Student: The target is a cystatin domain-containing protein from Chenopodium quinoa.

Target sequence: MSSSAQQKNIPKGRIPVDPKDPKIQEVAPWAVAEYDKEQGKHLVYVRTLKAEREDMCGSTRYFIDLEASDDCKINKYYAQVLEIVCQTPTKKLEEFKQQGNAPIPVAN

Starting nanobody, numbered sequentially along the chain: EVQLVESGGGLVQPGGSLRLSCAASGRTSDLNEMAWFRQAPGQEREFVAGIIVLSGFILYADSVRGRFTNSRDNSKNTLYLQMNSLRAEDTAVYYCAALSGPTEDTPFNEDNMDYWGQGTLVTVSS

Structure prediction before any mutation:
């Protein structure tokens, strides 16, 4: 393995990821379901608004702004998920919080 | 680049059922939202039901919840509206609409829709 200079191919900071990216479409609904297990609110994933990732050695952290529905209301949430290669479980929900109420989806 | 064609409208008695179809063609891979709107004579167009294409999440207007079922056949790029227990106030021209491109904060906002069908008339009368 090369010297510390070989780390220059790992991007620093948070990198935007397309909300439609297959990994985001795996991780974001997973985060909603994981949070729902603990809260019992019957949340349903609606869509991802924005996503970023941070690559680390052996793991990736995802930063996700998403919408989820609680009954007939759609709210905005932030989810932070750590995915670790070669571990069980491979994902850990680090943070999930409501960021404010989304407008009611039935428009004017 | 997207064309929407509605079908399935017609005359039906109160309590009856109809199934509307909206066939999408063209560059449908970029569609983010599809929705049904309706407009009765002398009234503003109103939201009926919508779907977030990627996730499959479905929303209904309060006035139709429990009576109408929205669904999408991805293999045919077709949105369906099954309308049961129809009432006189459901009489309207029903429009299919679609949004491509970036997602807005307000899902199914009429003003943001990129594509509209020609509409199909549903008449509910005795």
């Amino acid at each position: 393995m090369s010297s510390s200079a070989q780390q220059k191919n790992i991007p620093k900071g948070r990198i935007p990821v397309d909300p439609k990216d297959p990994k985001i479409q795996e991780v974001a609904p997973w985060a909603v379901a994981e949070y729902d297990k603990e809260q019992g609110k019957h949340l349903v994933y609606v869509r991802t608004l924005k996503a970023e990732r941070e690559d680390m050695c052996g793991s990736t952290r995802y930063f996700i702004d998403l919408e989820a529905s609680d009954d007939c209301k759609i709210n905005k949430y932030y989810a932070q998920v750590l995915e670790i290669v070669c571990q069980t479980p491979t994902k850990k929900l680090e943070e999930f919080k409501q960021q404010g109420n989304a407008p009611i989806p039935v428009a004017n | 680049e997207v064309q929407l064609v509605e079908s399935g409208g017609g005359l039906v008695q109160p309590g009856g059922s109809l199934r509307l179809s909206c066939a999408a063609s063209g560059r449908t891979s970029d569609l983010n939202e599809m929705a049904w709107f309706r407009q009765a004579p002398g009234q503003e167009r109103e939201f009926v039901a919508g779907i977030i294409v990627l996730s499959g999440f479905i929303l209904y207007a309060d006035s139709v919840r429990g009576r109408f079922t929205n669904s999408r056949d991805n293999s045919k790029n077709t949105l369906y509206l099954q309308m049961n227990s129809l009432r006189a106030e459901d009489t309207a021209v029903y429009y299919c609409a679609a949004l491509s491109g970036p997602t807005e904060d307000t899902p199914f906002n009429e003003d943001n829709m990129d594509y509209w069908g020609q509409g199909t008339l549903v008449t509910v009368s005795s």

Tutor: The structures and binding changes discussed here are a computational model's predictions, not experimental observations.

Student: The first trial is L54D. In the binder's CDR2, Leu54 rests against the target's Lys20 and Gln25. What happens?

Tutor: Computed binding goes down sharply, and the model cannot place the binder reliably. Aspartate might seem a natural partner for lysine, but leucine probably covers the hydrocarbon parts of those side chains, which a short, charged group does poorly.

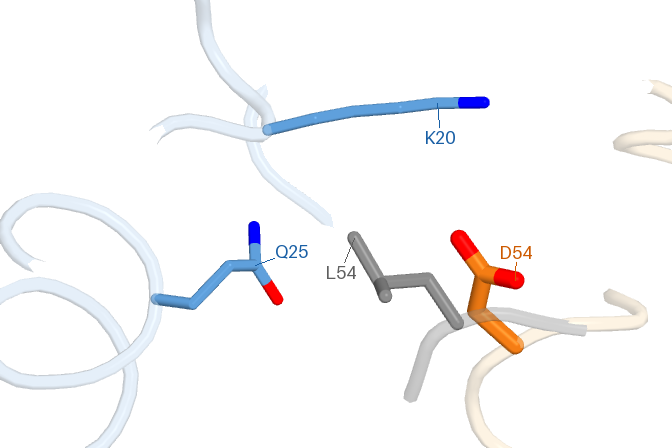
L54D beside target Lys20 and Gln25, with the old side chain gray, the new one orange and target residues blue. Throughout, dashed lines are the polar contacts of just the one model drawn; the text follows the consensus of the predictions, so the two can differ.

Student: What about N32M/F57E? Asn32 in CDR1 hydrogen-bonds to target Lys20, and Phe57 in CDR2 lies against target Val46, Ser69 and Ile74.

Tutor: The pair comes out far behind in the prediction, with no dependable binding geometry. Methionine gives up a polar partner for the lysine, while glutamate brings charge to a largely nonpolar patch. Either could be responsible.

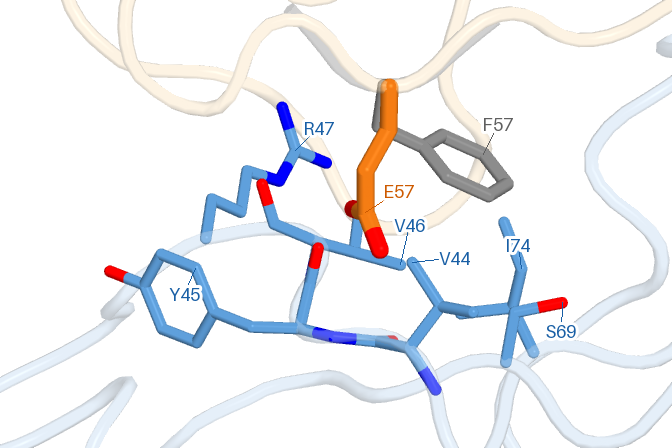
F57E overlaid on the earlier pose, with target Val46, Ser69, Ile74 and their neighbors.

Student: How does I52L fare? Ile52 in CDR2 packs against target Arg47.

Tutor: It is far inferior by the score, and its placement is uncertain. Leucine is the same size as isoleucine but branches farther from the backbone, so shape may matter here.

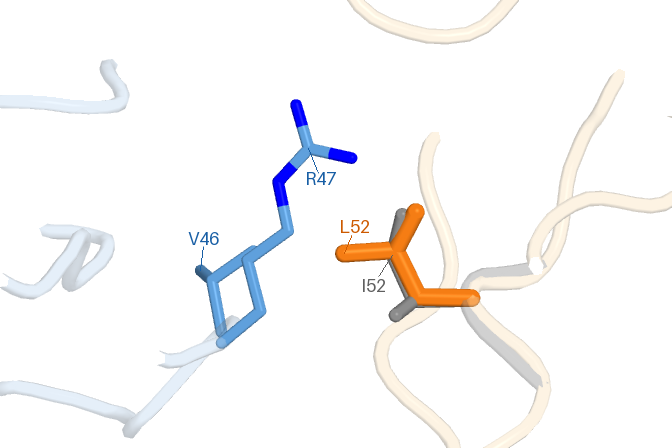
I52L overlaid on the earlier pose, near target Val46 and Arg47.

Student: And L59I? Leu59, also in CDR2, has no consistent contact with the target.

Tutor: This variant is much less likely to bind, by the model, which finds no convincing arrangement for the complex. Contacts don't explain that. Leu59 may help support the binder's own structure.

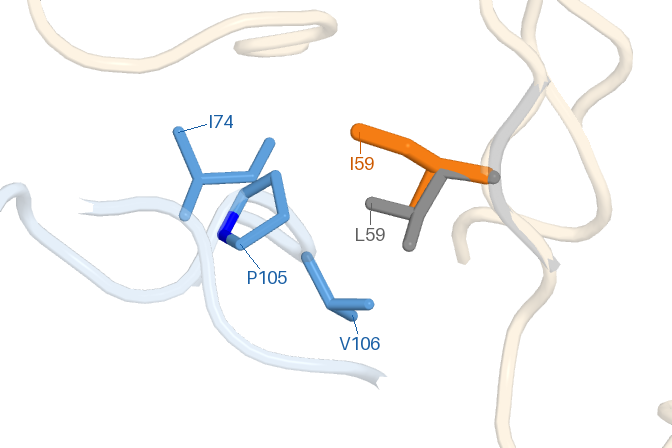
L59I overlaid on the earlier pose, with target Ile74, Pro105 and Val106.

Student: In CDR1, Asp30 only grazes target Lys20. What does D30E do?

Tutor: Computed binding is essentially unchanged. The longer glutamate keeps the charge but finds no lasting partner, suggesting that this position is peripheral. The starting nanobody remains the best design so far.

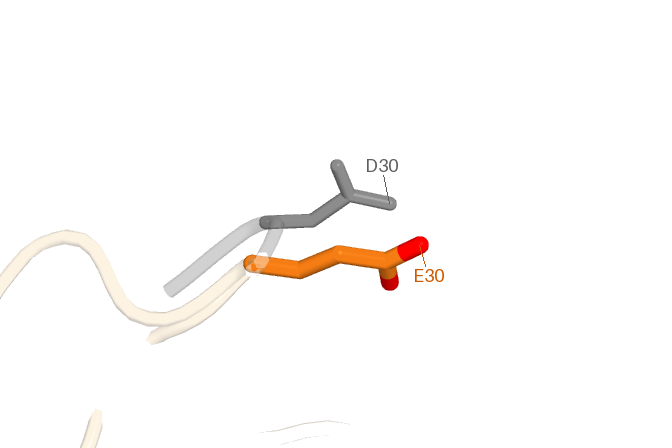
D30E, with no target residue close enough to be drawn.

Student: Next is E33T. Glu33 in CDR1 forms a salt bridge with target Arg47.

Tutor: That mutation is expected to reduce affinity greatly, and the model loses confidence in how the proteins meet. Threonine is short and neutral, so it probably supplies neither the reach nor the charge that suits the arginine.

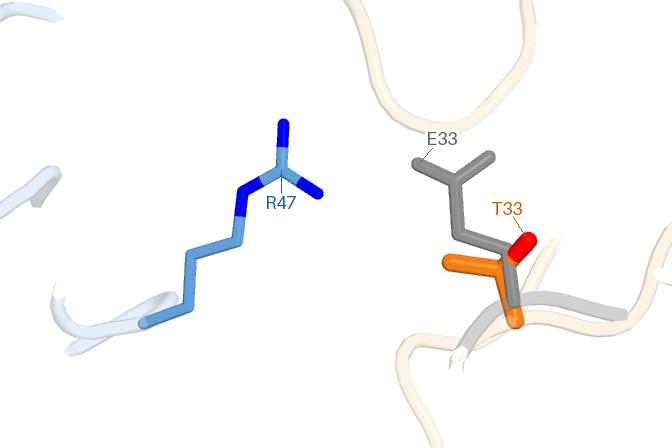
E33T overlaid on the earlier pose, beside target Arg47.

Student: What about N32D, at the asparagine that hydrogen-bonds to target Lys20?

Tutor: It comes out ahead in the prediction and becomes the best design so far. Asp32 forms a salt bridge with Lys20, while the binder's framework Arg65 loses contact with target Cys72. Aspartate has nearly the shape of asparagine, so it likely adds charge attraction without needing more room.

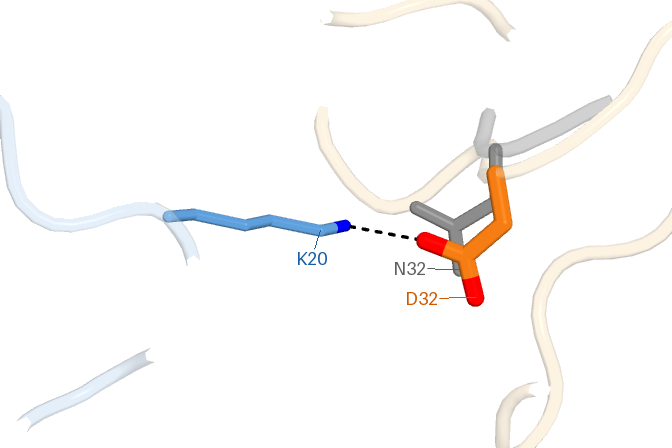
N32D beside target Lys20.

Student: With Asp32 in place, how does E33Y do? It replaces the glutamate paired with target Arg47.

Tutor: It is inferior by the score, so Glu33 stays. Tyr33 hydrogen-bonds to Arg47, and the binder's Thr103 trades packing against that arginine for a backbone hydrogen bond. Tyrosine can apparently reach where threonine cannot, but neither offers the negative charge this site seems to favor.

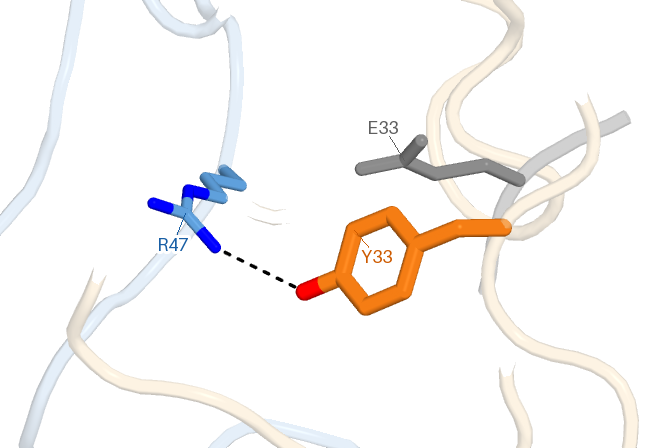
E33Y beside target Arg47.

Student: Now S55L. Ser55 in CDR2 sits against target Tyr45 and hydrogen-bonds to the backbone of target Val46.

Tutor: Computed binding falls steeply, and no trustworthy pose emerges. Leucine has no hydroxyl to offer the target's strand, and its bulk may crowd a spot where serine fits closely.

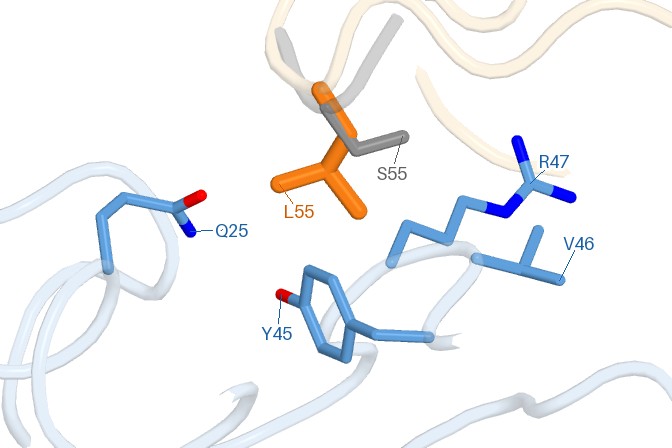
S55L overlaid on the earlier pose, with target Gln25, Tyr45, Val46 and Arg47.

Student: In CDR3, Thr106 makes no persistent target contact. What comes of T106P?

Tutor: It is expected to enhance affinity, and Pro106 joins Asp32 in the best design so far. The proline only brushes target Arg47. Nearby, the binder's Glu104 gains a backbone hydrogen bond to target Lys76, while its Thr103 stops packing against Arg47. Proline restricts the backbone, so it may favor a loop shape that meets the target better.

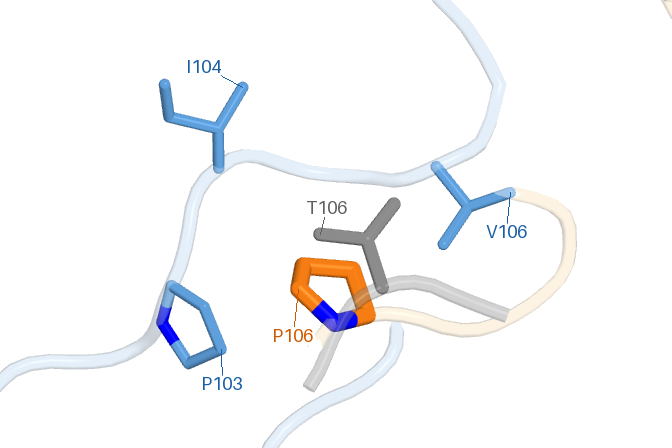
T106P with target Pro103, Ile104 and Val106.

Student: Then L54F/P106T? The binder's Leu54 lies against target Lys20 and Gln25, and its Pro106 lightly touches target Arg47.

Tutor: Together they are far inferior by the score, so neither is kept. Phe54 retains the leucine's partners, and Thr106 contacts target Pro105. Undoing the proline probably costs something, and the ring may fit less well than leucine, but this trial cannot separate the effects.

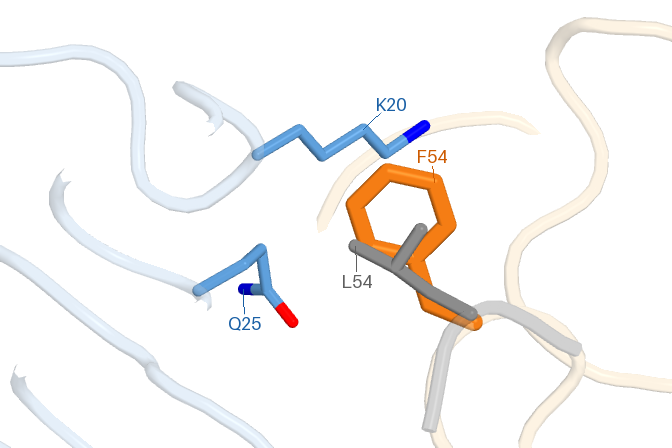
L54F beside target Lys20 and Gln25.

Student: What does I52L do in the design carrying Asp32 and Pro106? Here Ile52 touches target Val46 as well as Arg47.

Tutor: It again lands far behind in the prediction. Leu52 touches the same residues, but the backbone hydrogen bond from binder Glu104 to target Lys76 disappears. Seeing this outcome in both backgrounds strengthens the inference that isoleucine's shape matters.

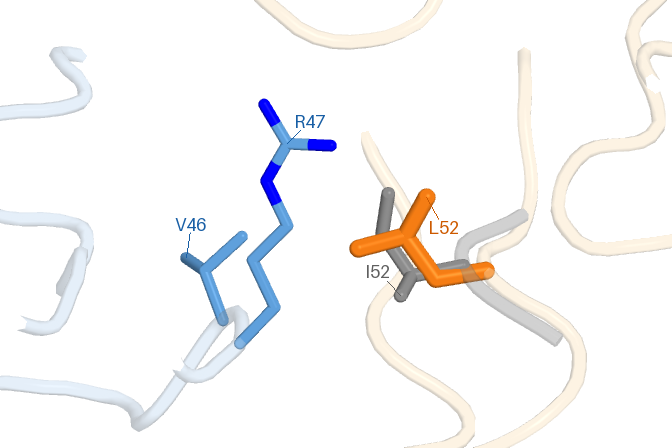
I52L beside target Val46 and Arg47.

Student: And F57I? The binder's Phe57 now spans target Val44, Val46, Ser69 and Ile74.

Tutor: The variant is much less likely to bind, by the model, and its docking is unresolved. Isoleucine is still hydrophobic, but probably cannot cover this patch as a broad, flat ring does. That also fits the earlier pair containing F57E.

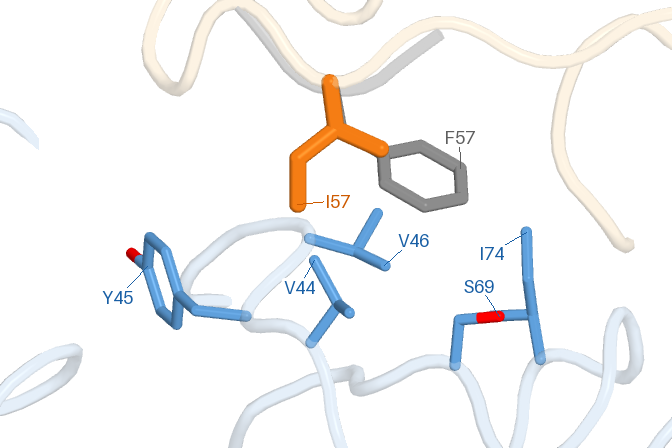
F57I overlaid on the earlier pose, with target Val44, Tyr45, Val46, Ser69 and Ile74.

Student: What about P102L/P106L in CDR3? Pro102 has no regular target contact, and Pro106 just skims target Arg47.

Tutor: Computed binding goes up, making this the best design so far. Leu102 packs against target Arg47 and Leu49, and Leu106 against target Lys76 and Ile104. The binder's Pro107 gains contact with Arg47, while its Asp105 loses a backbone hydrogen bond to that residue. The leucines plausibly bury more nonpolar surface, though neither can be credited alone. Proline is evidently not essential at 106.

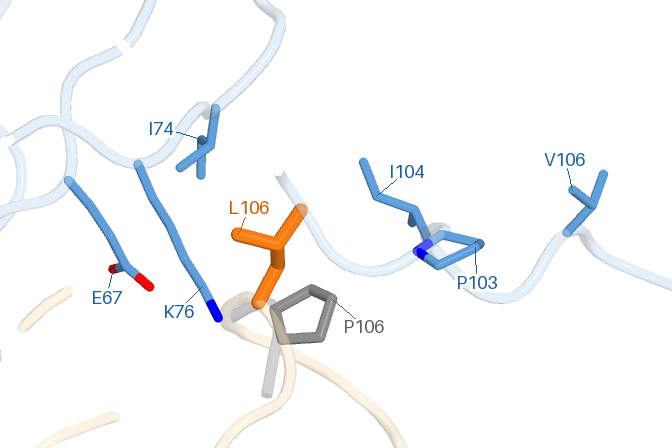
P106L with target Lys76, Ile104 and their neighbors.

Student: With both leucines carried forward, how does I52E fare? Ile52 still rests against target Val46 and Arg47.

Tutor: It is expected to reduce affinity substantially. Glu52 touches Arg47 without forming a salt bridge and loses Val46. The binder's Leu106 also leaves target Lys76, although its Asp105 regains the backbone bond to Arg47. Given the leucine results too, position 52 seems to need a particular nonpolar shape, even beside a positive charge.

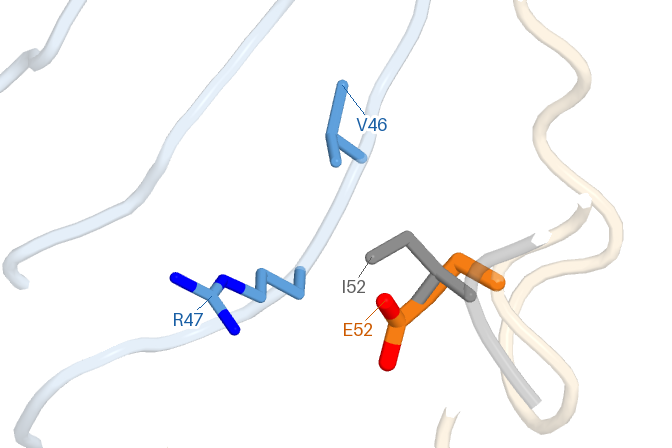
I52E beside target Val46 and Arg47.

Student: And L59F? The binder's Leu59 now makes only glancing contact with target Cys72 and Ile74.

Tutor: It comes out far behind in the prediction, so Leu59 stays. Phe59 does pack against both residues, so the contacts don't account for the drop. As with isoleucine here, a different shape may disturb the binder's neighboring side chains.

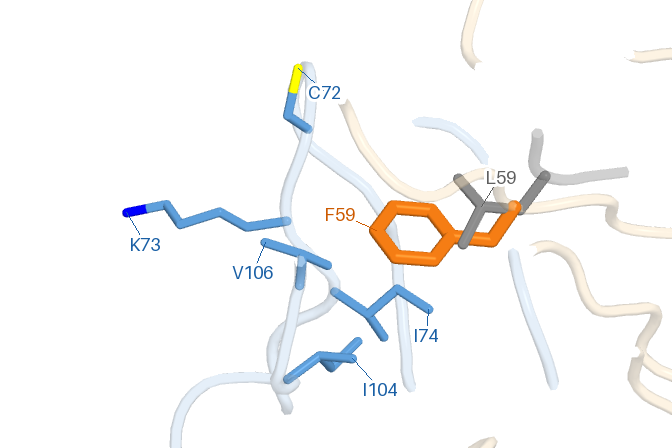
L59F with target Cys72, Ile74 and their neighbors.

Student: Which design is best overall?

Tutor: The one carrying N32D/P102L/T106L relative to the start. It is far superior to the starting nanobody by the score, and its interface is predicted with confidence.

Final sequence: EVQLVESGGGLVQPGGSLRLSCAASGRTSDLDEMAWFRQAPGQEREFVAGIIVLSGFILYADSVRGRFTNSRDNSKNTLYLQMNSLRAEDTAVYYCAALSGLTEDLPFNEDNMDYWGQGTLVTVSS

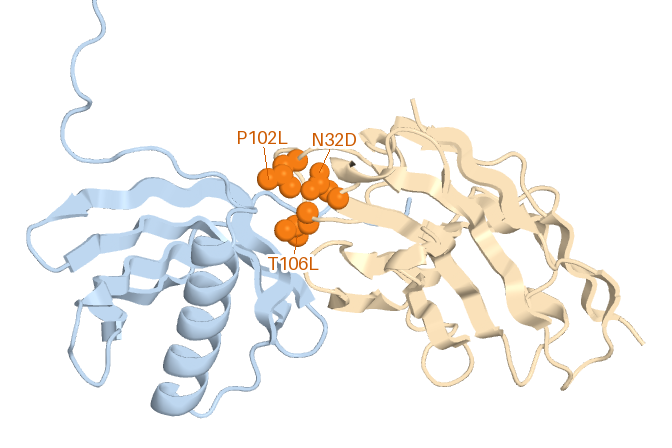
The final complex, with the target pale blue, the binder pale orange and the side chains that differ from the start as orange spheres.

Student: So what does this target want from a binder?

Tutor: The predictions favor acidic residues in CDR1 facing the target's positive charges: Asp32 for Lys20, and Glu33 for Arg47.

In CDR2, they favor closely fitted side chains. Branched Ile52 meets target Val46 and Arg47, Leu54 covers target Lys20 and Gln25, and small Ser55 bonds to the backbone of target Val46. Aromatic Phe57 spreads over target Val44, Val46, Ser69 and Ile74.

In CDR3, they favor Leu102 and Leu106 together, reaching target Arg47, Leu49, Lys76 and Ile104. Alongside them, the binder's Glu104 makes a backbone hydrogen bond to target Lys76, and its Pro107 lies against target Arg47, Glu67 and Ile74.

The predictions argue against removing the charge at binder position 33, putting a bulky residue at 55, or placing acids at 52 or 54 merely because a basic residue is near. Even swaps between hydrophobic residues fare poorly at 52, 57 and 59, so the model favors keeping those shapes.